Designing a minibinder for ribosomal protein S6

The target is the 30S ribosomal protein S6 from Deinococcus.

Target sequence: MNQYDLNLILNPNLSAEQLQTEREYIETAVKNAGAEITNLDDVGNRRLAYAVGKDREGYYLMYTIRAGGNPERDIATSLRLRDNVRRILVVRDRPEQRTKKA

Starting binder: SRIIDRYLERARSEFPELAREARRVAERLVSRGFERVAEELVRGAMDGVEEASKSARKDSPARRRRFVRTVFLFALQKLREIAAELLQ

Predicted starting complex, target first:
Amino acid sequence: MNQYDLNLILNPNLSAEQLQTEREYIETAVKNAGAEITNLDDVGNRRLAYAVGKDREGYYLMYTIRAGGNPERDIATSLRLRDNVRRILVVRDRPEQRTKKA
Amino acid sequence: SRIIDRYLERARSEFPELAREARRVAERLVSRGFERVAEELVRGAMDGVEEASKSARKDSPARRRRFVRTVFLFALQKLREIAAELLQ
Repeated sequence: MNQYDLNLILNPNLSAEQLQTEREYIETAVKNAGAEITNLDDVGNRRLAYAVGKDREGYYLMYTIRAGGNPERDIATSLRLRDNVRRILVVRDRPEQRTKKA
Repeated sequence: SRIIDRYLERARSEFPELAREARRVAERLVSRGFERVAEELVRGAMDGVEEASKSARKDSPARRRRFVRTVFLFALQKLREIAAELLQ
């Protein structure tokens, strides 16, 4: 089992109901990719005017997930169907302790 | 370039791997004649990272670091996308 960060930027203008719909969709997409959510940091709206590019206001969700294989392609394919999901970034999380010993 | 290294200096101590990746992409742009573009893109990325740090200043140090790292990763993703478009 490997650990991944699943980082998402959603439409910043979602109602609470719309946000819950997207979170449920995300949970289903992760499960369908053979992965398990182990943590969620719900950051909320942030306006980052100086990020690369323009108009970087968004609703940030930072999931931690575990999977036996690499779930990135399956998750990305599913989440790209959602107009409210603006950016998707999956990064494998390797413990620093194991990196230092290698 | 010295200007790119100056922009990345603050990130180098806290996020050395991400700073190295950003520098690598920027140097590819420089080598292909896009030095001013590379400088502008790195500046924008670091401004976004600084803004993210300020927006999270009331969070625990660990949560702030995680959020800032996530913003840097998205900025790096965007930098890579722009570089791929320009270098094709």

Every structure and outcome here comes from computational prediction, not from measurement.

1. The binder's Phe74, on helix 4, rests against target strand residues Asn7, Leu8, Ile9, Tyr60, Arg87 and Leu89. Is F74I predicted to bind more tightly or more loosely than the starting design? Result: Far more loosely. Isoleucine reaches only Ile9, Arg87 and Leu89, suggesting that a smaller, branched side chain cannot cover the surface the ring spans.

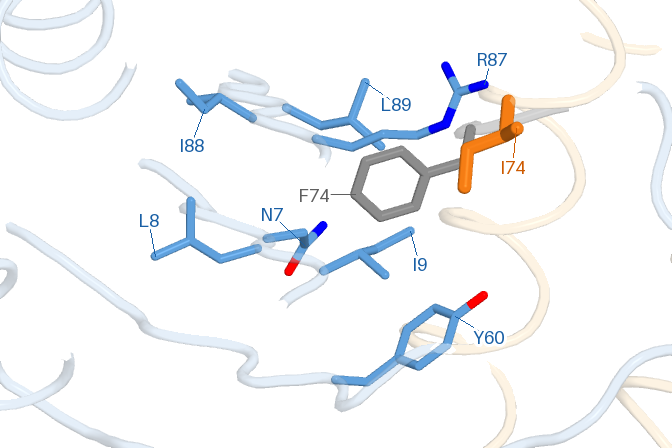
F74I beside target Asn7, Ile9, Tyr60 and Leu89, with the old side chain gray, the new one orange and target residues blue. Only one of the repeated predictions is pictured each time, with dashes for its possible hydrogen bonds; the discussion ignores those that don't recur across predictions.

2. Binder Phe67 lies against target Val43, Arg46, Tyr60 and Met62, while binder Thr70 touches Met62 and hydrogen-bonds to target Asn7. Does F67Y/T70I make a weaker binder? Result: Yes, much weaker in the prediction. Tyr67 loses Tyr60 and Met62, and Ile70 keeps its neighbours without the hydrogen bond. The tyrosine hydroxyl may fit poorly, but either replacement could be responsible.

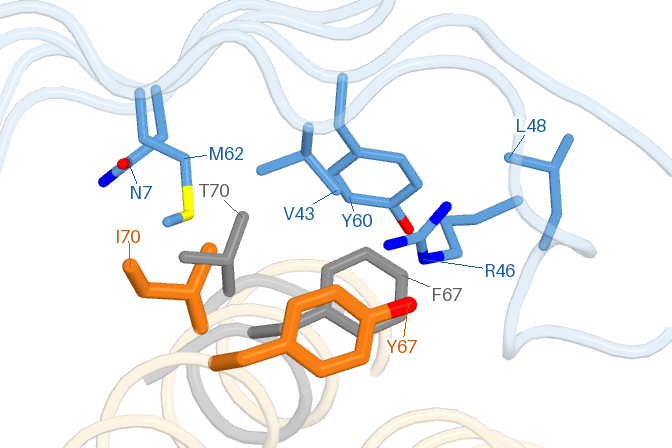
F67Y/T70I with target Asn7, Val43, Arg46, Tyr60 and Met62.

3. Binder Thr70 meets target Asn7 and Met62, and binder Lys78 sits near the similarly charged target Arg87. Is T70V/K78H bad news for binding? Result: No, predicted binding rises, and this candidate becomes the running best. Val70 keeps both neighbours without hydrogen bonding, and His78 leans on target Tyr50. Less repulsion and better nonpolar packing may both contribute.

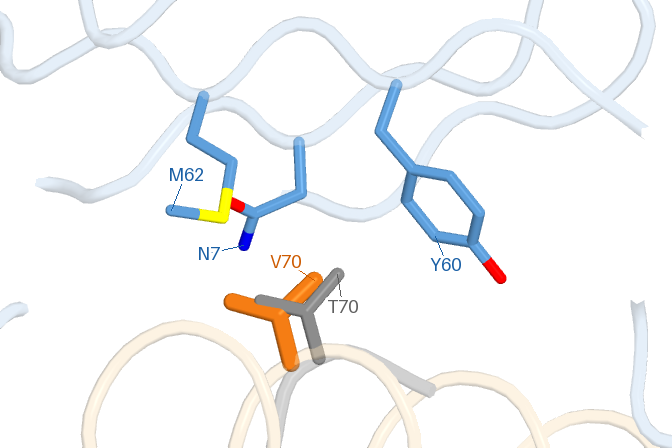
T70V with target Asn7, Tyr60 and Met62.

4. The binder's Gly44, on helix 3, grazes target Ala49, and its loop residue Asp59 has no lasting partner. Does G44K/D59R tighten or loosen binding relative to the running best? Result: It tightens predicted binding, and both replacements are carried forward. Lys44 still only grazes Ala49, while Arg59 forms a salt bridge with target Asp41 as binder Arg63 loses one. The new pairing may help despite the positive target Arg46 nearby, though neither replacement is tested alone.

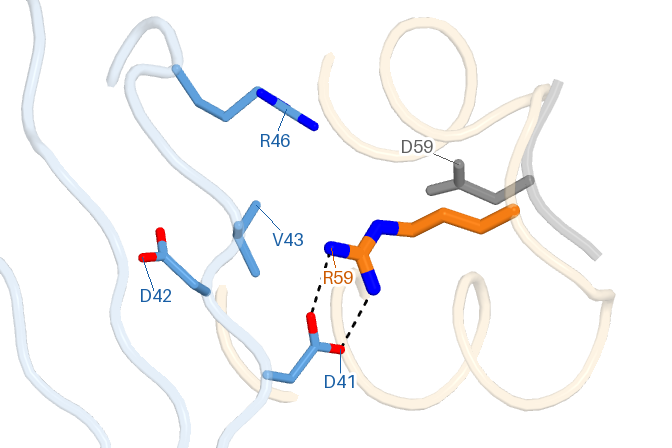
D59R with target Asp41, Asp42, Val43 and Arg46.

5. Binder Ser55 hydrogen-bonds to target Arg46, and binder Phe74 spans the strands around target Ile9. Does S55G/F74S weaken the binder? Result: Yes, predicted binding is far weaker. Gly55 loses the bond, and Ser74 scarcely reaches target Ile9, Arg87 and Leu89. Losing the ring probably matters, as in candidate 1, although glycine may also destabilize helix 3.

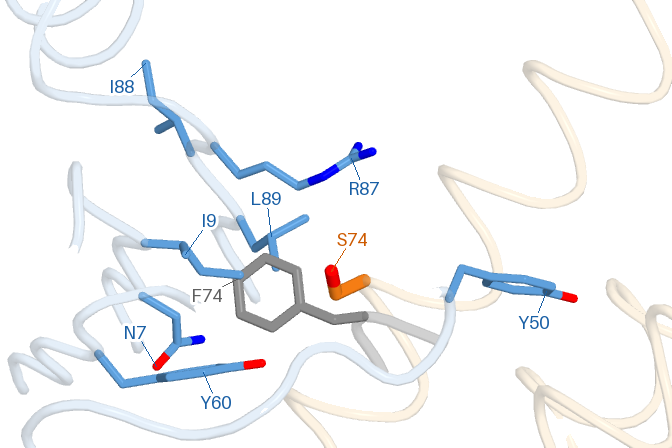
F74S with target Ile9, Tyr60, Arg87 and Leu89.

6. The binder's Phe67 sits among target Val43, Arg46, Tyr60 and Met62. Is F67M bad for binding? Result: Yes, modelled binding suffers greatly. Methionine keeps Val43 and Arg46 but loses Tyr60 and Met62. Being hydrophobic is apparently not enough here without the broad, rigid shape of phenylalanine.

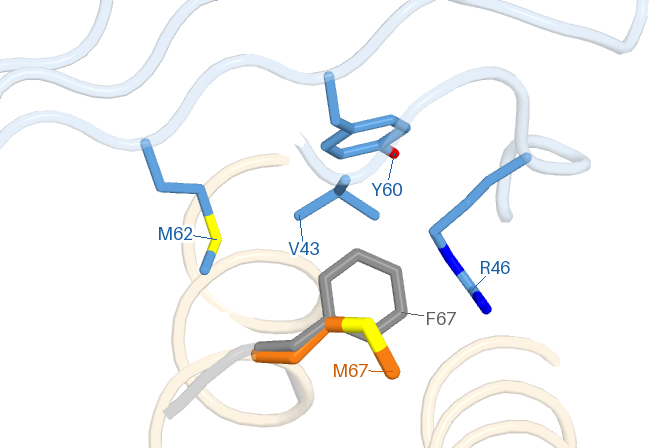
F67M with target Val43, Arg46, Tyr60 and Met62.

7. Binder Lys44 brushes target Ala49, while binder Arg66 forms a salt bridge with target Asp5, touches Met62 and hydrogen-bonds to Thr64. Does K44F/R66W bind more tightly or more loosely? Result: Far more loosely, by prediction. Phe44 adds no contact, and Trp66 lies against target Asp41 and Met62 without the old polar bonds. Their loss is a plausible cause, but Phe44 may share the blame.

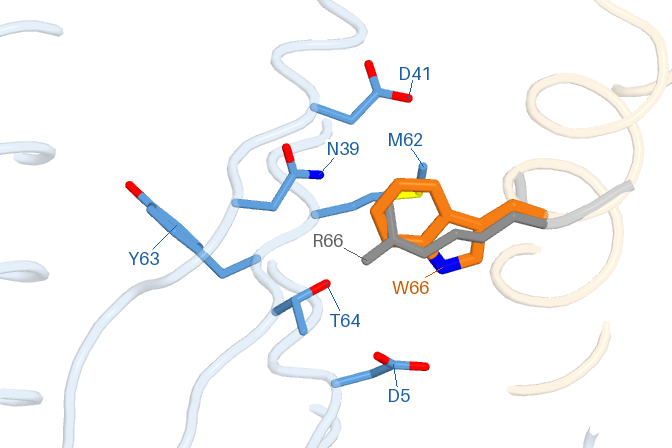
R66W with target Asp5, Asp41, Met62 and Thr64.

8. Binder Arg66 engages target Asp5, Met62 and Thr64, and binder Arg69 just reaches target Val91. Does R66V/R69Y give a weaker binder? Result: Yes, a much weaker one is predicted. Val66 only skims Met62, and Tyr69 finds no stable partner. Valine is probably too short and nonpolar to stand in for arginine, though the two effects are not separated.

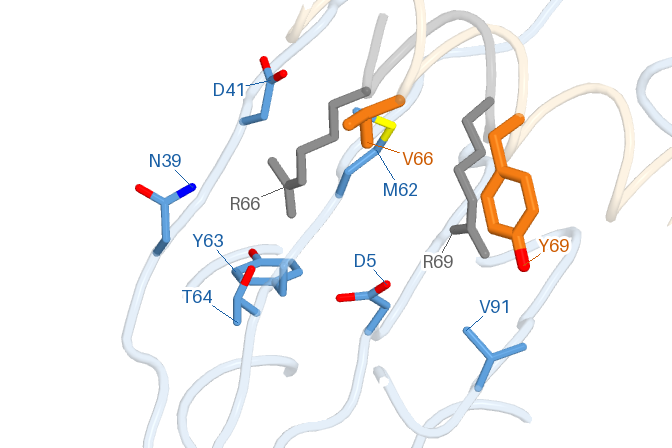
R66V/R69Y with target Asp5, Met62, Thr64 and Val91.

9. The binder's Ile82, on helix 4, makes no persistent contact with the target. Is I82T bad news? Result: No, computed binding rises, giving a new running best. Thr82 also stays clear of the target, but binder Leu41 and Ala45 now meet target Tyr50, with Leu41 adding a backbone hydrogen bond. The effect seems indirect, perhaps because a smaller side chain lets the helices settle differently.

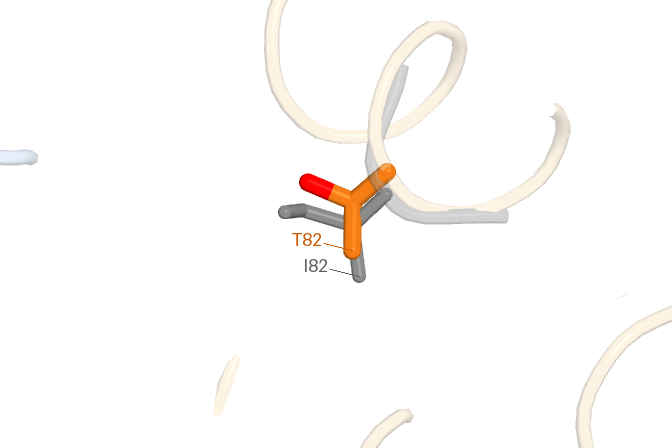
I82T, with no target residue close enough to be drawn.

10. Binder Phe74 now covers target Asn7, Leu8, Ile9, Tyr60, Arg87, Ile88 and Leu89. In this setting, does F74I bind more tightly or more loosely than the running best? Result: Far more loosely in the model. Ile74 retains only Ile9 and Arg87, and binder Gln77 loses its hydrogen bond to the Ile88 backbone. The ring's reach again appears to matter.

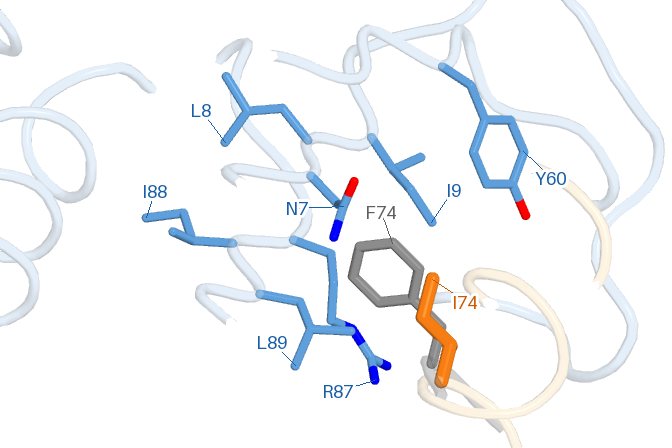
F74I with target Ile9, Tyr60, Arg87 and Ile88.

11. Binder Val70 touches target Asn7, Tyr60 and Met62, next to the strand surface under binder Phe74. Does V70H/F74L weaken binding? Result: Yes, predicted binding falls sharply. His70 loses Tyr60, while Leu74 gains target Val52 but loses Asn7, Leu8 and Ile88. Binder Leu41 and Ala45 also leave target Tyr50. Moving bulk from one position to the other may spoil the fit.

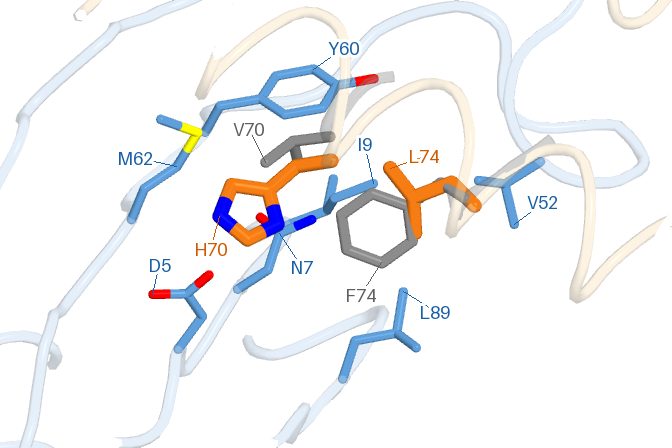
V70H/F74L with target Asn7, Ile9, Val52, Tyr60 and Met62.

12. Binder Glu17, on helix 2, has no regular target partner, whereas binder Phe67 meets target Val43, Arg46, Tyr60 and Met62. Is E17Y/F67N harmful? Result: Yes, expected binding suffers badly. Tyr17 brushes target Gln97, and Asn67 keeps only Met62. Given candidate 6, the missing ring at position 67 is the likelier cause.

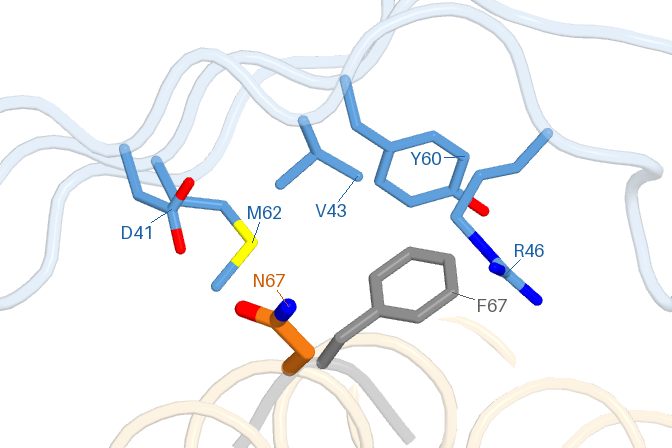
F67N with target Val43, Arg46, Tyr60 and Met62.

13. Binder Ala45 touches target Tyr50, and binder Gln77 hydrogen-bonds to target Arg87 and the Ile88 backbone. Is binding tighter or looser with A45M/Q77M? Result: Neither; it is predicted to be about the same, so the running best stays. Met45 keeps Tyr50, and Met77 lies along Arg87. The hydrogen bonds may be dispensable, or new packing may offset their loss.

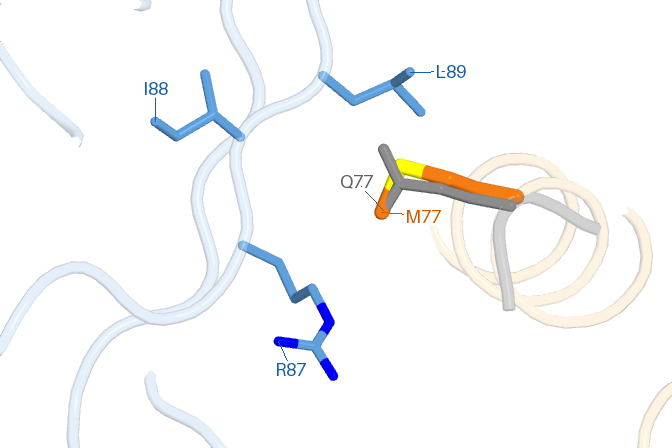
Q77M with target Arg87, Ile88 and Leu89.

14. Binder Val70 contacts target Asn7, Tyr60 and Met62, and binder Glu81 forms a salt bridge with target Arg87. Does V70T/E81P make the binder weaker? Result: Yes, far weaker as modelled. Thr70 loses Tyr60, the salt bridge disappears, and binder Leu41 and Ala45 part from target Tyr50. Proline may distort helix 4, and the more polar threonine could add to the cost.

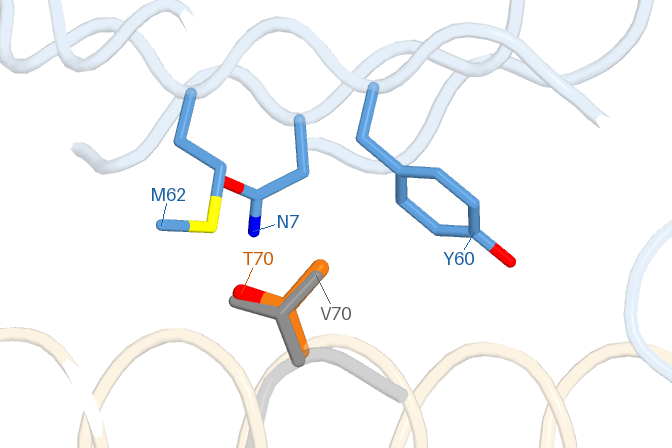
V70T with target Asn7, Tyr60 and Met62.

15. The binder's Arg63 forms a salt bridge with target Asp41 in the running best. Is R63M bad news for binding? Result: No, the prediction is neutral, and the replacement is not kept. Met63 still touches Asp41. This bridge seems expendable, possibly because binder Arg59 pairs with the same aspartate.

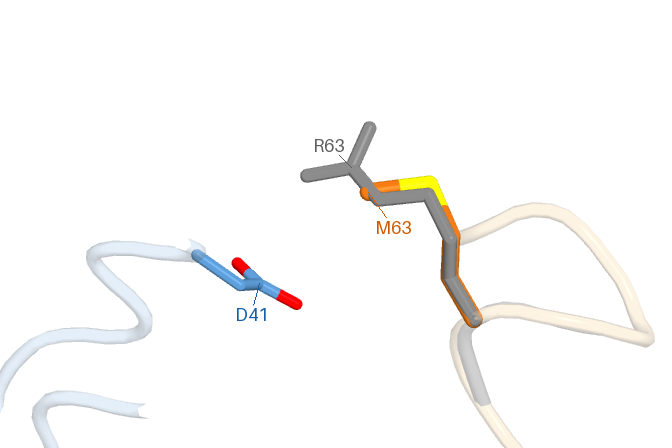
R63M with target Asp41.

16. On binder helix 3, Gly48 skims target Ala49 and Ser55 hydrogen-bonds to target Arg46. Does G48V/S55W bind more tightly or more loosely? Result: Much more loosely, the model predicts. Val48 meets target Leu48 and Tyr50, and Trp55 rests on Arg46 without the bond. Binder Leu41 and Ala45 lose Tyr50, suggesting that the added bulk displaces helix 3.

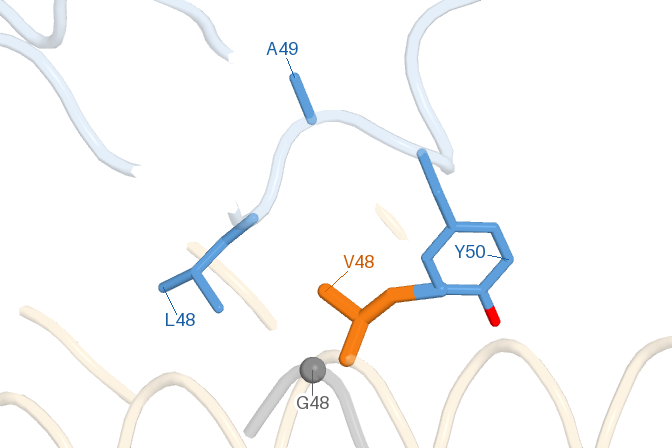
G48V with target Leu48, Ala49 and Tyr50.

17. Binder Lys44 lies against target Tyr50, and binder Glu81 pairs with target Arg87. Does K44R/E81F weaken binding? Result: Yes, predicted binding is weaker. Arg44 preserves the Tyr50 contact, but Phe81 has no lasting partner. The lost salt bridge is the likelier explanation, although it is not isolated.

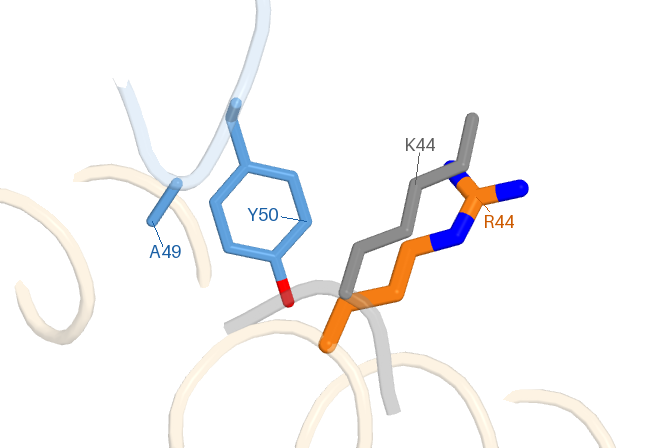
K44R with target Ala49 and Tyr50.

18. Binder Glu51 grazes target Arg47, and binder Arg66 now rests on target Met62. Is E51L/R66E bad for binding? Result: Yes, computed binding suffers. Leu51 meets target Leu48 and Ala49, and Glu66 forms a salt bridge with target Arg94. However, the binder shifts, its Arg69 nears that same positive residue, and its Leu41 and Ala45 leave target Tyr50. These costs probably outweigh the new contacts.

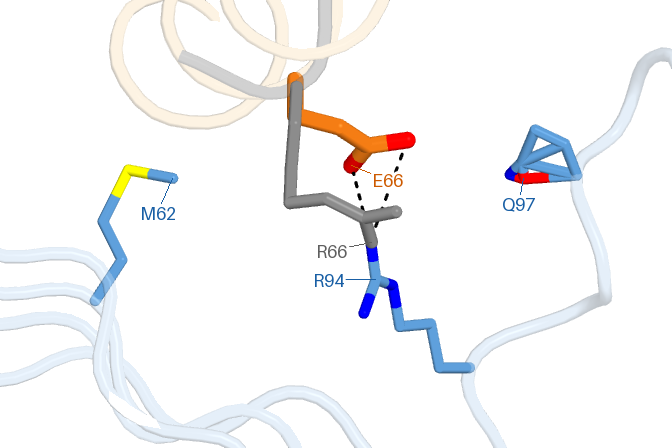
R66E with target Met62, Arg94 and Gln97.

The best design overall is candidate 9, which carries G44K/D59R/T70V/K78H/I82T. It is predicted to bind far better than the starting design, with a confidently modelled interface.

Final binder: SRIIDRYLERARSEFPELAREARRVAERLVSRGFERVAEELVRKAMDGVEEASKSARKRSPARRRRFVRVVFLFALQHLRETAAELLQ

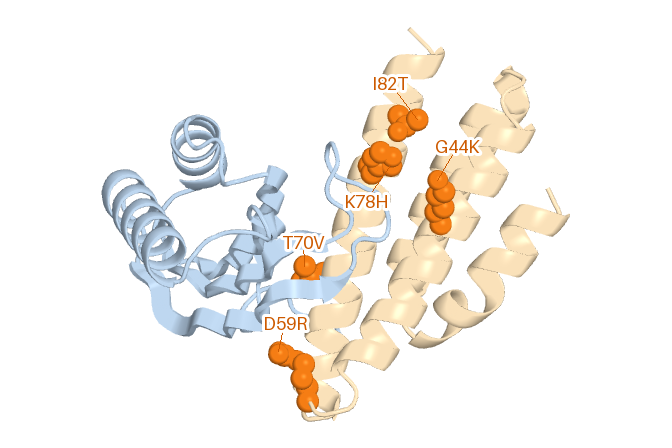
The final complex, with the target pale blue, the binder pale orange and side chains that differ from the start as orange spheres.

The predictions favor a binder whose helix 4 presents two phenylalanines to the target's strands: Phe67 against Val43, Arg46, Tyr60 and Met62, and Phe74 across the surface around Ile9, Arg87 and Leu89. Between them, a compact, nonpolar Val70 appears suitable. The target's loop residue Tyr50 offers another anchor, met by binder Leu41, Lys44, Ala45, Ala75 and His78, apparently with indirect help from Thr82.

Around this core, paired replacements suggest keeping binder Arg59 opposite target Asp41, binder Glu81 opposite target Arg87, and the long binder Arg66 beside target Met62. Binder positions 45, 63 and 77 tolerate methionine. The predictions argue against replacing either phenylalanine and, less directly, against bulk at binder positions 48 and 55, proline at 81, or a positive charge at 78.